A phenylalanine on a loop lay in the middle of the site, with strands on one side and the target's C-terminal tail nearby. The target was the small subunit of molybdopterin converting factor from Acetobacteraceae, and the binder was a helical, 74-residue minibinder.

Target sequence: MLNIELQYFAQLQDEAGRAHEIRQTQALTATALYDELRNAYGFALEPACMRVAINAAFAPWEQSLAEGDHVACIPPATGG

Starting binder: PSEEELKKMSEEDLYKELDKLAEKYVKEGKMSEAFAKSYKKAYKEIKEETGGNEEKIKKRLIFFALIFFLVASQ

Here is the predicted structure of the unmutated complex.
Amino acid sequence: MLNIELQYFAQLQDEAGRAHEIRQTQALTATALYDELRNAYGFALEPACMRVAINAAFAPWEQSLAEGDHVACIPPATGG
Amino acid sequence: PSEEELKKMSEEDLYKELDKLAEKYVKEGKMSEAFAKSYKKAYKEIKEETGGNEEKIKKRLIFFALIFFLVASQ
């Protein structure tokens, strides 16, 4: 069981109804964590359409999570 | 400002810095308005959750600044 700090941006804040949370999870990767969040909040965006940052650095979705990681779910940031 | 410079700033000055970064990066086309204003809701929530704990609030604001720098460098 890991305690992960989550930060939501843009539409994810509206879909979650909150800007951030600390979540206890059995997810071992960023992908598994995001899947859990999709089940909980119904996020529309697929991981392929987003970036994830762990501890303020872009990370691959397959990256293993560690206790106390700060995970930012980053939807497309530019409007073009 | 660098992360070290951000750590020295007050909570009020950090929030004002985020306002400036958000406006700058939106004008430069590096961020949408929706993304850039994400710190506002988070600020309200962390203040309520922590009872106004300045250290915890500052850590969250600095995190936003670092994410803004990260995204804008794309």
């Amino acid at each position: 069981m890991l305690n992960i700090e989550l930060q939501y941006f843009a539409q994810l804040q509206d879909e979650a109804g909150r800007a951030h949370e600390i979540r206890q999870t059995q997810a071992l990767t960023a992908t598994a964590l995001y899947d859990e969040l999709r089940n909980a909040y119904g996020f529309a965006l697929e991981p392929a359409c987003m970036r994830v940052a762990i501890n303020a650095a872009f990370a691959p979705w397959e990256q293993s999570l560690a206790e106390g990681d700060h995970v930012a779910c980053i939807p497309p940031a530019t409007g073009g | 400002p660098s992360e070290e410079e951000l750590k020295k700033m007050s909570e009020e000055d950090l929030y004002k810095e985020l306002d400036k970064l958000a406006e700058k990066y939106v004008k430069e086309g590096k961020m949408s308005e929706a993304f850039a204003k994400s710190y506002k809701k988070a600020y309200k929530e962390i203040k309520e959750e922590t009872g106004g704990n300045e250290e915890k609030i500052k850590k969250r604001l600095i995190f936003f600044a670092l994410i803004f720098f990260l995204v804008a460098s794309q």

All structures were predicted, and every change in binding was computed from them rather than measured.

That phenylalanine, the target's Phe9, met the binder's third helix through Phe35 and Ser38, and its fourth through Phe64 and Ile67. Each variant was made from the running best and compared with it.

## Variant 1: K41R, R60Y

On the third helix, Lys41 rested against the target's Gln13, Arg18 and Ala19. On the fourth, Arg60 formed a salt bridge with target Glu5 and hydrogen bonds with Gln7 and His20.

The variant scored above the start and became the running best. Arg41 paired with target Asp14 and hydrogen-bonded to the backbone of Gln13 and Gly17, while Tyr60 bonded to Glu5 and touched His70. Binder Lys59 picked up the Glu5 salt bridge. Arginine's several hydrogen-bond donors probably suited this spot, though neither edit was tested alone.

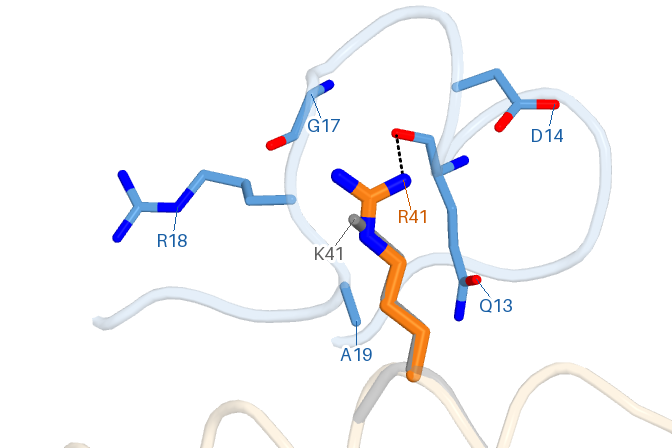
K41R beside target Gln13, Asp14 and Gly17, with the old side chain gray, the new one orange and target residues blue. These views use one predicted model apiece and draw its polar contacts as dashes; the text goes by what most predictions agree on, which may be fewer bonds.

## Variant 2: A42H, F68V

Ala42 grazed the target's Gln7 and Ala19, and Phe68 brushed Phe9. The predicted effect was strongly negative. His42 hydrogen-bonded to target Gln13 and the Tyr8 backbone, but Val68 made no lasting contact, and other fourth-helix contacts loosened. The larger histidine may have wedged the surfaces apart.

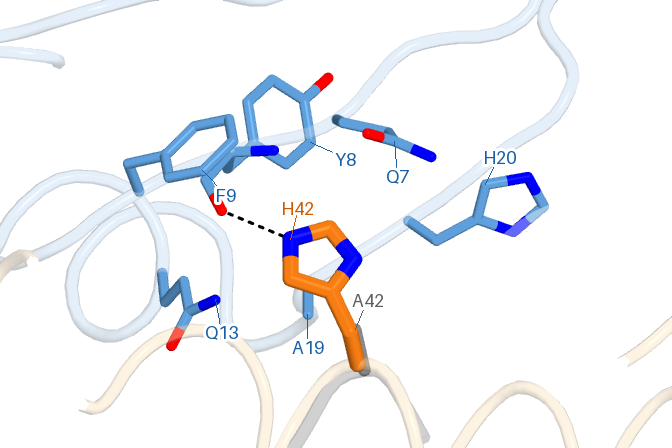
A42H among target Gln7, Tyr8, Gln13 and Ala19.

## Variant 3: M31L, I46M, F64T

Met31, in a binder loop, skimmed the target's tail. Ile46 touched target His20, and Phe64 lay against Gln7 and Phe9. This variant scored about level with the running best and was not kept. Leu31 and Met46 behaved much like their predecessors, while Thr64 hydrogen-bonded to Gln7, perhaps offsetting the lost packing.

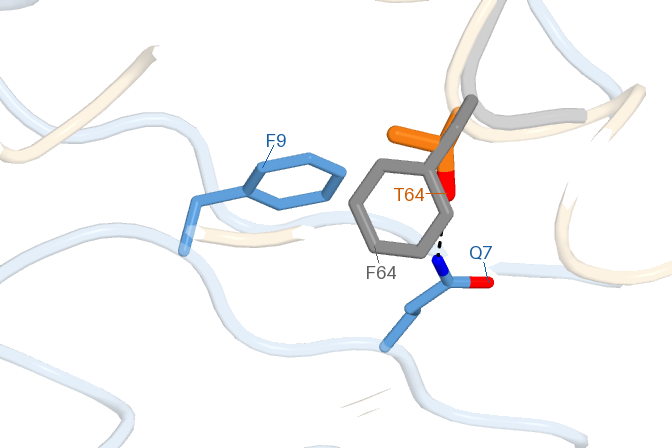
F64T beside target Gln7 and Phe9.

## Variant 4: I46L, F63W, L70V

Phe63 nestled among the target's Gln7, Asn55, Ala56, His70 and Ala72. Ile46 met target His20, and Leu70 covered Ala57 and Phe58. The calculation disfavored the combination. Leu46 kept His20, but Trp63 touched only Glu5 and His70, and Val70 lost Ala57. Tryptophan was plausibly too large for phenylalanine's niche.

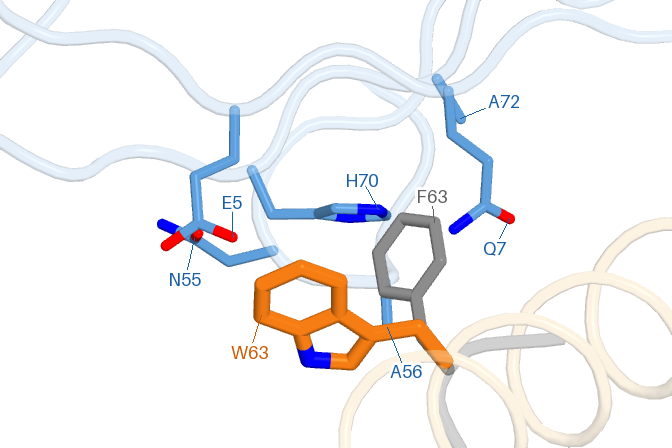
F63W with target Glu5, Ala56, His70 and Ala72.

## Variant 5: E12K, A34S

The binder's Glu12 had no stable target contact, and Ala34 just reached target Ala10. The predicted effect was roughly neutral, so the running best stayed. Lys12 remained off the interface and Ser34 only brushed Ala10 and Gln11, consistent with little changing.

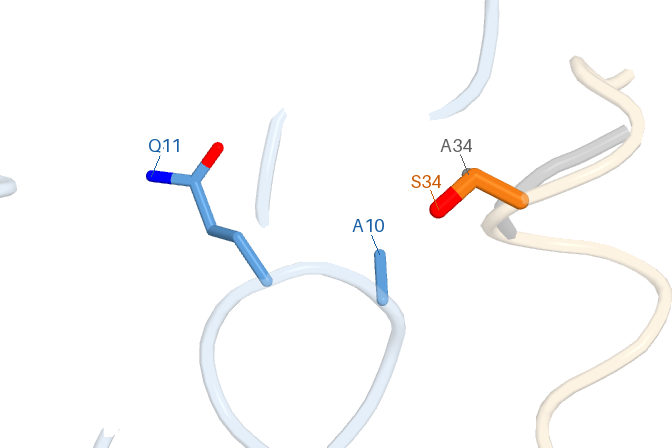
A34S near target Ala10 and Gln11.

## Variant 6: R41D, A42S, E49A, Q74F

Arg41 held its network around target Asp14, and Ala42 grazed Gln7 and Ala19. Glu49 bonded to target His20, and the terminal Gln74 leaned on Phe58.

The result scored far below the running best. Ser42 bonded to Gln7 and Phe74 kept Phe58, but Ala49 lost His20 and Asp41 gave up the network. Placing a negative charge near Asp14 was a likely cost, though not an isolated one.

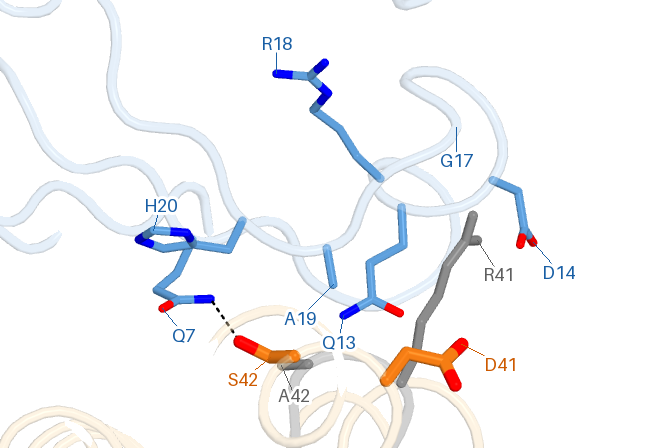
R41D and A42S with target Gln7, Gln13, Asp14 and Ala19.

## Variant 7: S38Y, A42I, L70M

Ser38 sat against target Phe9, bonding to the Ala10 backbone and, through its own backbone, to Gln13. Ala42 lay near target Gln7 and Ala19, and Leu70 on Ala57 and Phe58. These edits were heavily disfavored by the calculation. No reliable binding position emerged, so there were no contacts to explain why, though crowding at positions 38 and 42 seemed plausible.

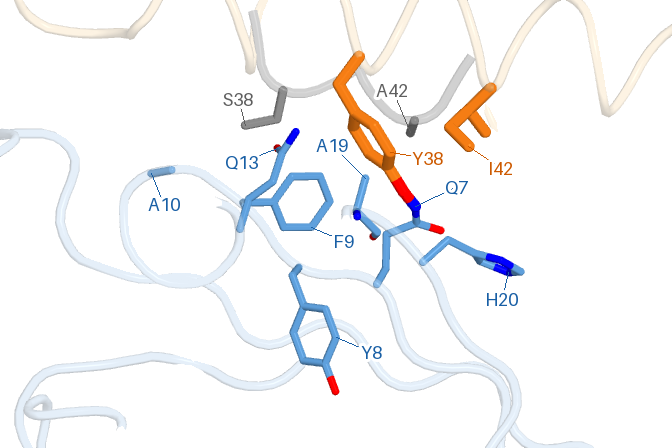
S38Y and A42I with target Phe9, Ala10, Gln13 and Ala19.

## Variant 8: F35M, E49I, F63W, F68Y

Phe35 spanned the target's Phe9, Ile74, Pro75 and Ala77. Glu49 bonded to target His20, Phe63 filled its niche, and Phe68 brushed Phe9.

The predicted effect was negative. Tyr68 pressed closer to Phe9, but Met35 lost Pro75 and Ala77, Ile49 lost His20, and Trp63 again missed Gln7 and Ala72. The backbone bond from binder Ser32 to Ala77 also vanished, suggesting a looser hold on the tail.

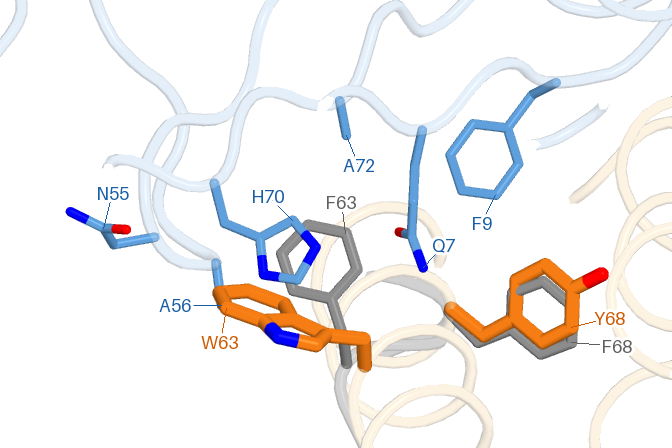
F63W and F68Y with target Phe9, Asn55, Ala56 and His70.

## Variant 9: K30Y, M31S, F35V

Loop residues Lys30 and Met31 lightly touched the target's Ala77 and Thr78, while Phe35 linked Phe9 to the tail. This set scored well below the running best, by a large margin. Tyr30 and Ser31 merely grazed Ala77, and Val35 retained only Pro75. Valine probably could not fill the space the ring had left.

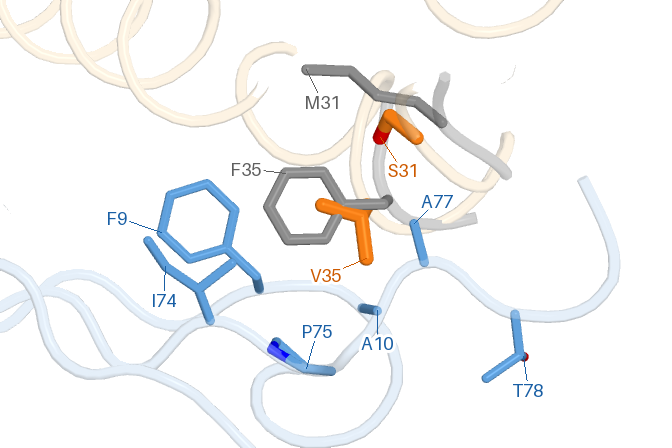
F35V and M31S with target Phe9, Ile74, Pro75 and Ala77.

## Variant 10: A34S, K59R, Y60R, F64L

Ala34 skimmed target Ala10. On the fourth helix, Lys59 paired with target Glu5, Tyr60 met Glu5 and His70, and Phe64 covered Gln7 and Phe9.

The calculation favored this variant, and all four edits were carried forward. Both arginines formed salt bridges with Glu5, with Arg59 also bonding to His70 and Arg60 to His20. Leu64 preserved the ring's contacts, and Ser34 stayed peripheral. The richer polar network was the likeliest explanation, though the edits could not be separated.

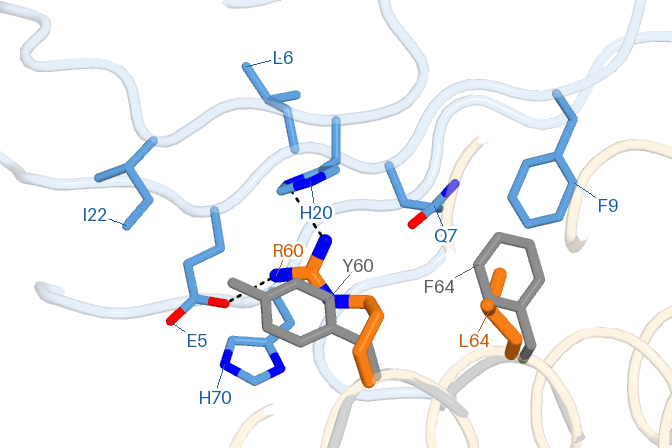
Y60R and F64L with target Glu5, Gln7, Phe9 and His20.

## Variant 11: S38V, V71R

Ser38 was tucked against the target's Phe9, Ala10 and Gln13, and Val71 touched target Ile74. The predicted effect was sharply negative, and the binder could not be placed with confidence. Valine lacks serine's hydroxyl, and arginine brought charge to a nonpolar contact, so either could have been responsible.

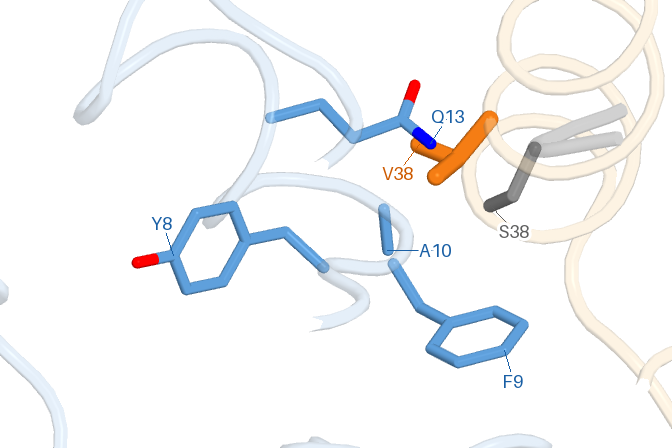
S38V laid onto the earlier design's pose, near target Phe9, Ala10 and Gln13.

## Variant 12: E45V, I46N, L66Y, I67M

Glu45 lay along the target's Arg18, Ala19 and His20, bonding to the Ala19 backbone. Ile46 grazed His20, Leu66 touched Ala56, and Ile67 met Phe9 and Ala72.

The variant scored far below the running best. Val45 lost the backbone bond, as did neighboring Arg41 with Gln13 and Gly17. Met67 shifted off Phe9, while Asn46 and Tyr66 changed little. The lost hydrogen bonds may have mattered most.

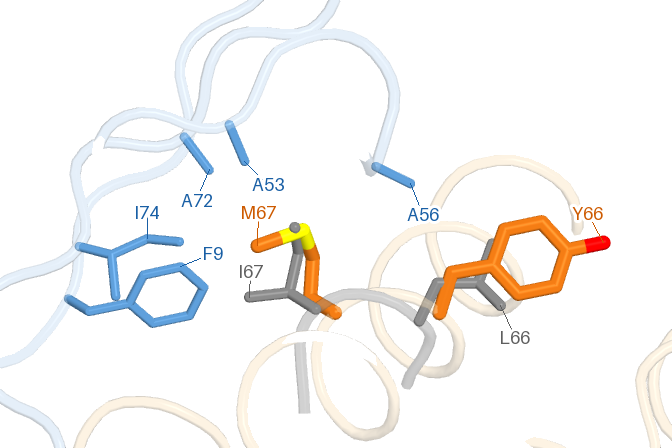
I67M and L66Y with target Phe9, Ala53, Ala56 and Ala72.

## Variant 13: M31L, S38I

Met31 skimmed the target's tail, and Ser38 made its hydrogen bonds beside Phe9. The calculation strongly disfavored the pair and produced no trustworthy complex. Because M31L had been tolerated in variant 3, suspicion fell on Ile38, which probably crowded the target loop and had no hydroxyl to offer it.

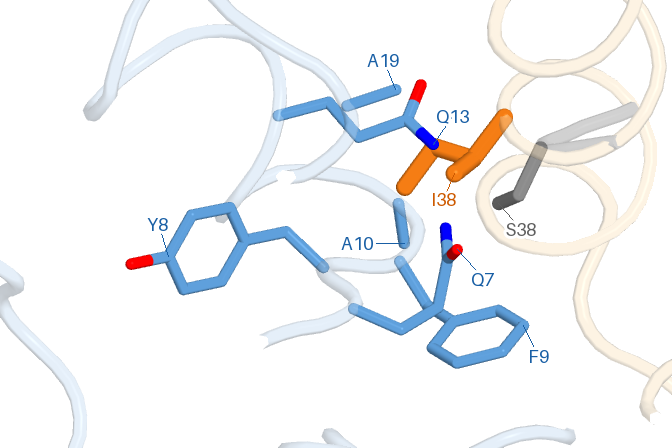
S38I laid onto the earlier design's pose, near target Phe9, Ala10 and Gln13.

## Variant 14: F35Y, E45D, I67V

Phe35 bridged target Phe9 and the tail, Glu45 bonded to the Ala19 backbone, and Ile67 touched Phe9 and Ala72. The predicted effect was large and negative. Tyr35 gained a bond to the target's Pro75 backbone but left Ile74, and Val67 kept its partners. Asp45 lost steady contact altogether, hinting that this position needed glutamate's reach and that charge alone was insufficient.

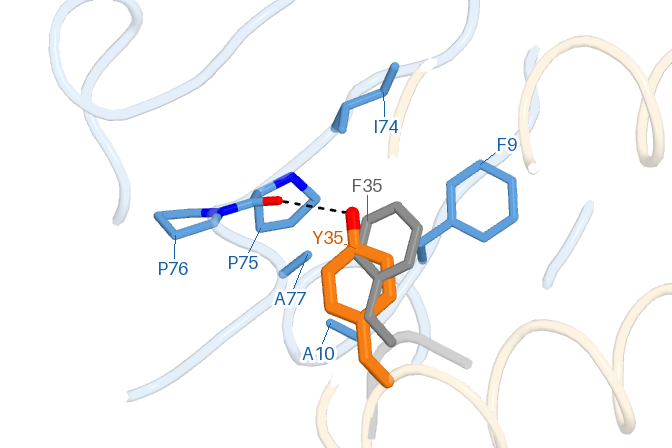
F35Y with target Phe9, Ile74, Pro75 and Ala77.

## Variant 15: E5D, S34F, I46A

The binder's own Glu5 lay off the interface. Ser34 brushed the target's Ala10 and Gln11, and Ile46 just reached His20.

This variant scored above the running best and replaced it. Phe34 settled onto Ala10 and Gln11, and binder Ile67 gained target Ile74, while Asp5 and Ala46 made no lasting contact. The added packing may have outweighed several lost polar links, including Arg60's salt bridge.

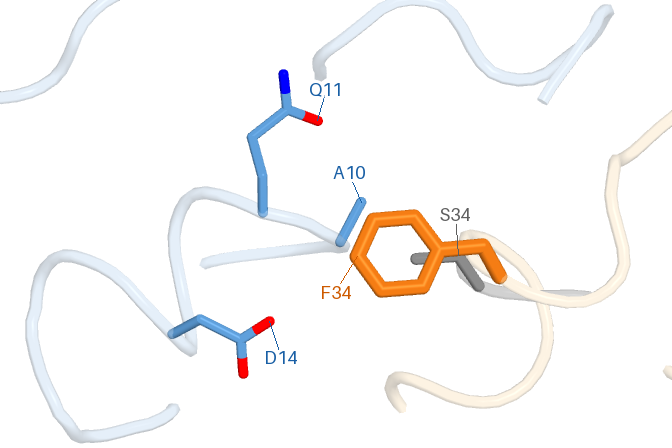
S34F beside target Ala10, Gln11 and Asp14.

## Variant 16: M31L, E45V, R60D, L64I

Met31 grazed the target's tail, Glu45 held target Arg18 and Ala19, Arg60 bonded to His20, and Leu64 covered Gln7 and Phe9. The set was strongly disfavored by the calculation. Leu31 and Ile64 changed little, but Val45 lost contact and Asp60 sat close to target Glu5. Charge repulsion probably compounded the missing backbone bond.

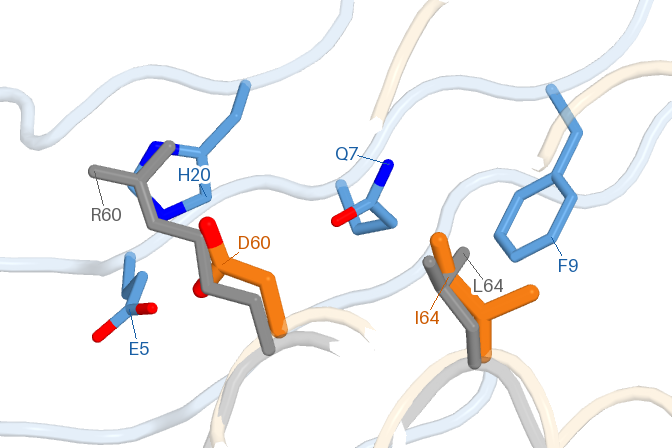
L64I and R60D with target Glu5, Gln7, Phe9 and His20.

## What the predictions favored

Variant 15 was the overall best and scored far above the start. It carried E5D, A34F, K41R, I46A, K59R and F64L, with position 60 back at arginine.

Final binder: PSEEDLKKMSEEDLYKELDKLAEKYVKEGKMSEFFAKSYKRAYKEAKEETGGNEEKIKRRLIFLALIFFLVASQ

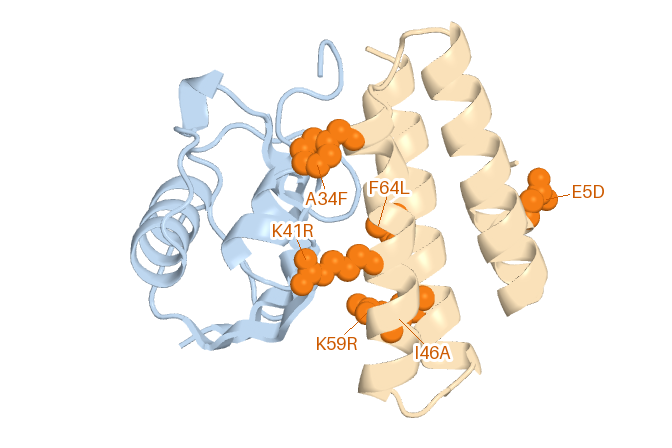
The final complex, with the target pale blue, the binder pale orange and side chains that differ from the start as orange spheres.

Since edits always came in groups, each position's preference remained an inference. The predictions favored nonpolar packing around target Phe9 and the adjacent strands: phenylalanine at binder positions 35 and 63, supported by Leu64, Ile67, Leu70 and Val71, with Phe34 at the rim. They also favored a small, hydrogen-bonding serine at 38 and long polar side chains nearby. Arg41 reached target Asp14, Glu45 the Ala19 backbone, Arg59 target Glu5, and Arg60 His20.

The binder features to avoid, on these predictions, were bulk at 38 or 42, tryptophan at 63, replacements for Phe35, shorter side chains at 45, and aspartate at 41 or 60, near the target's own acidic residues.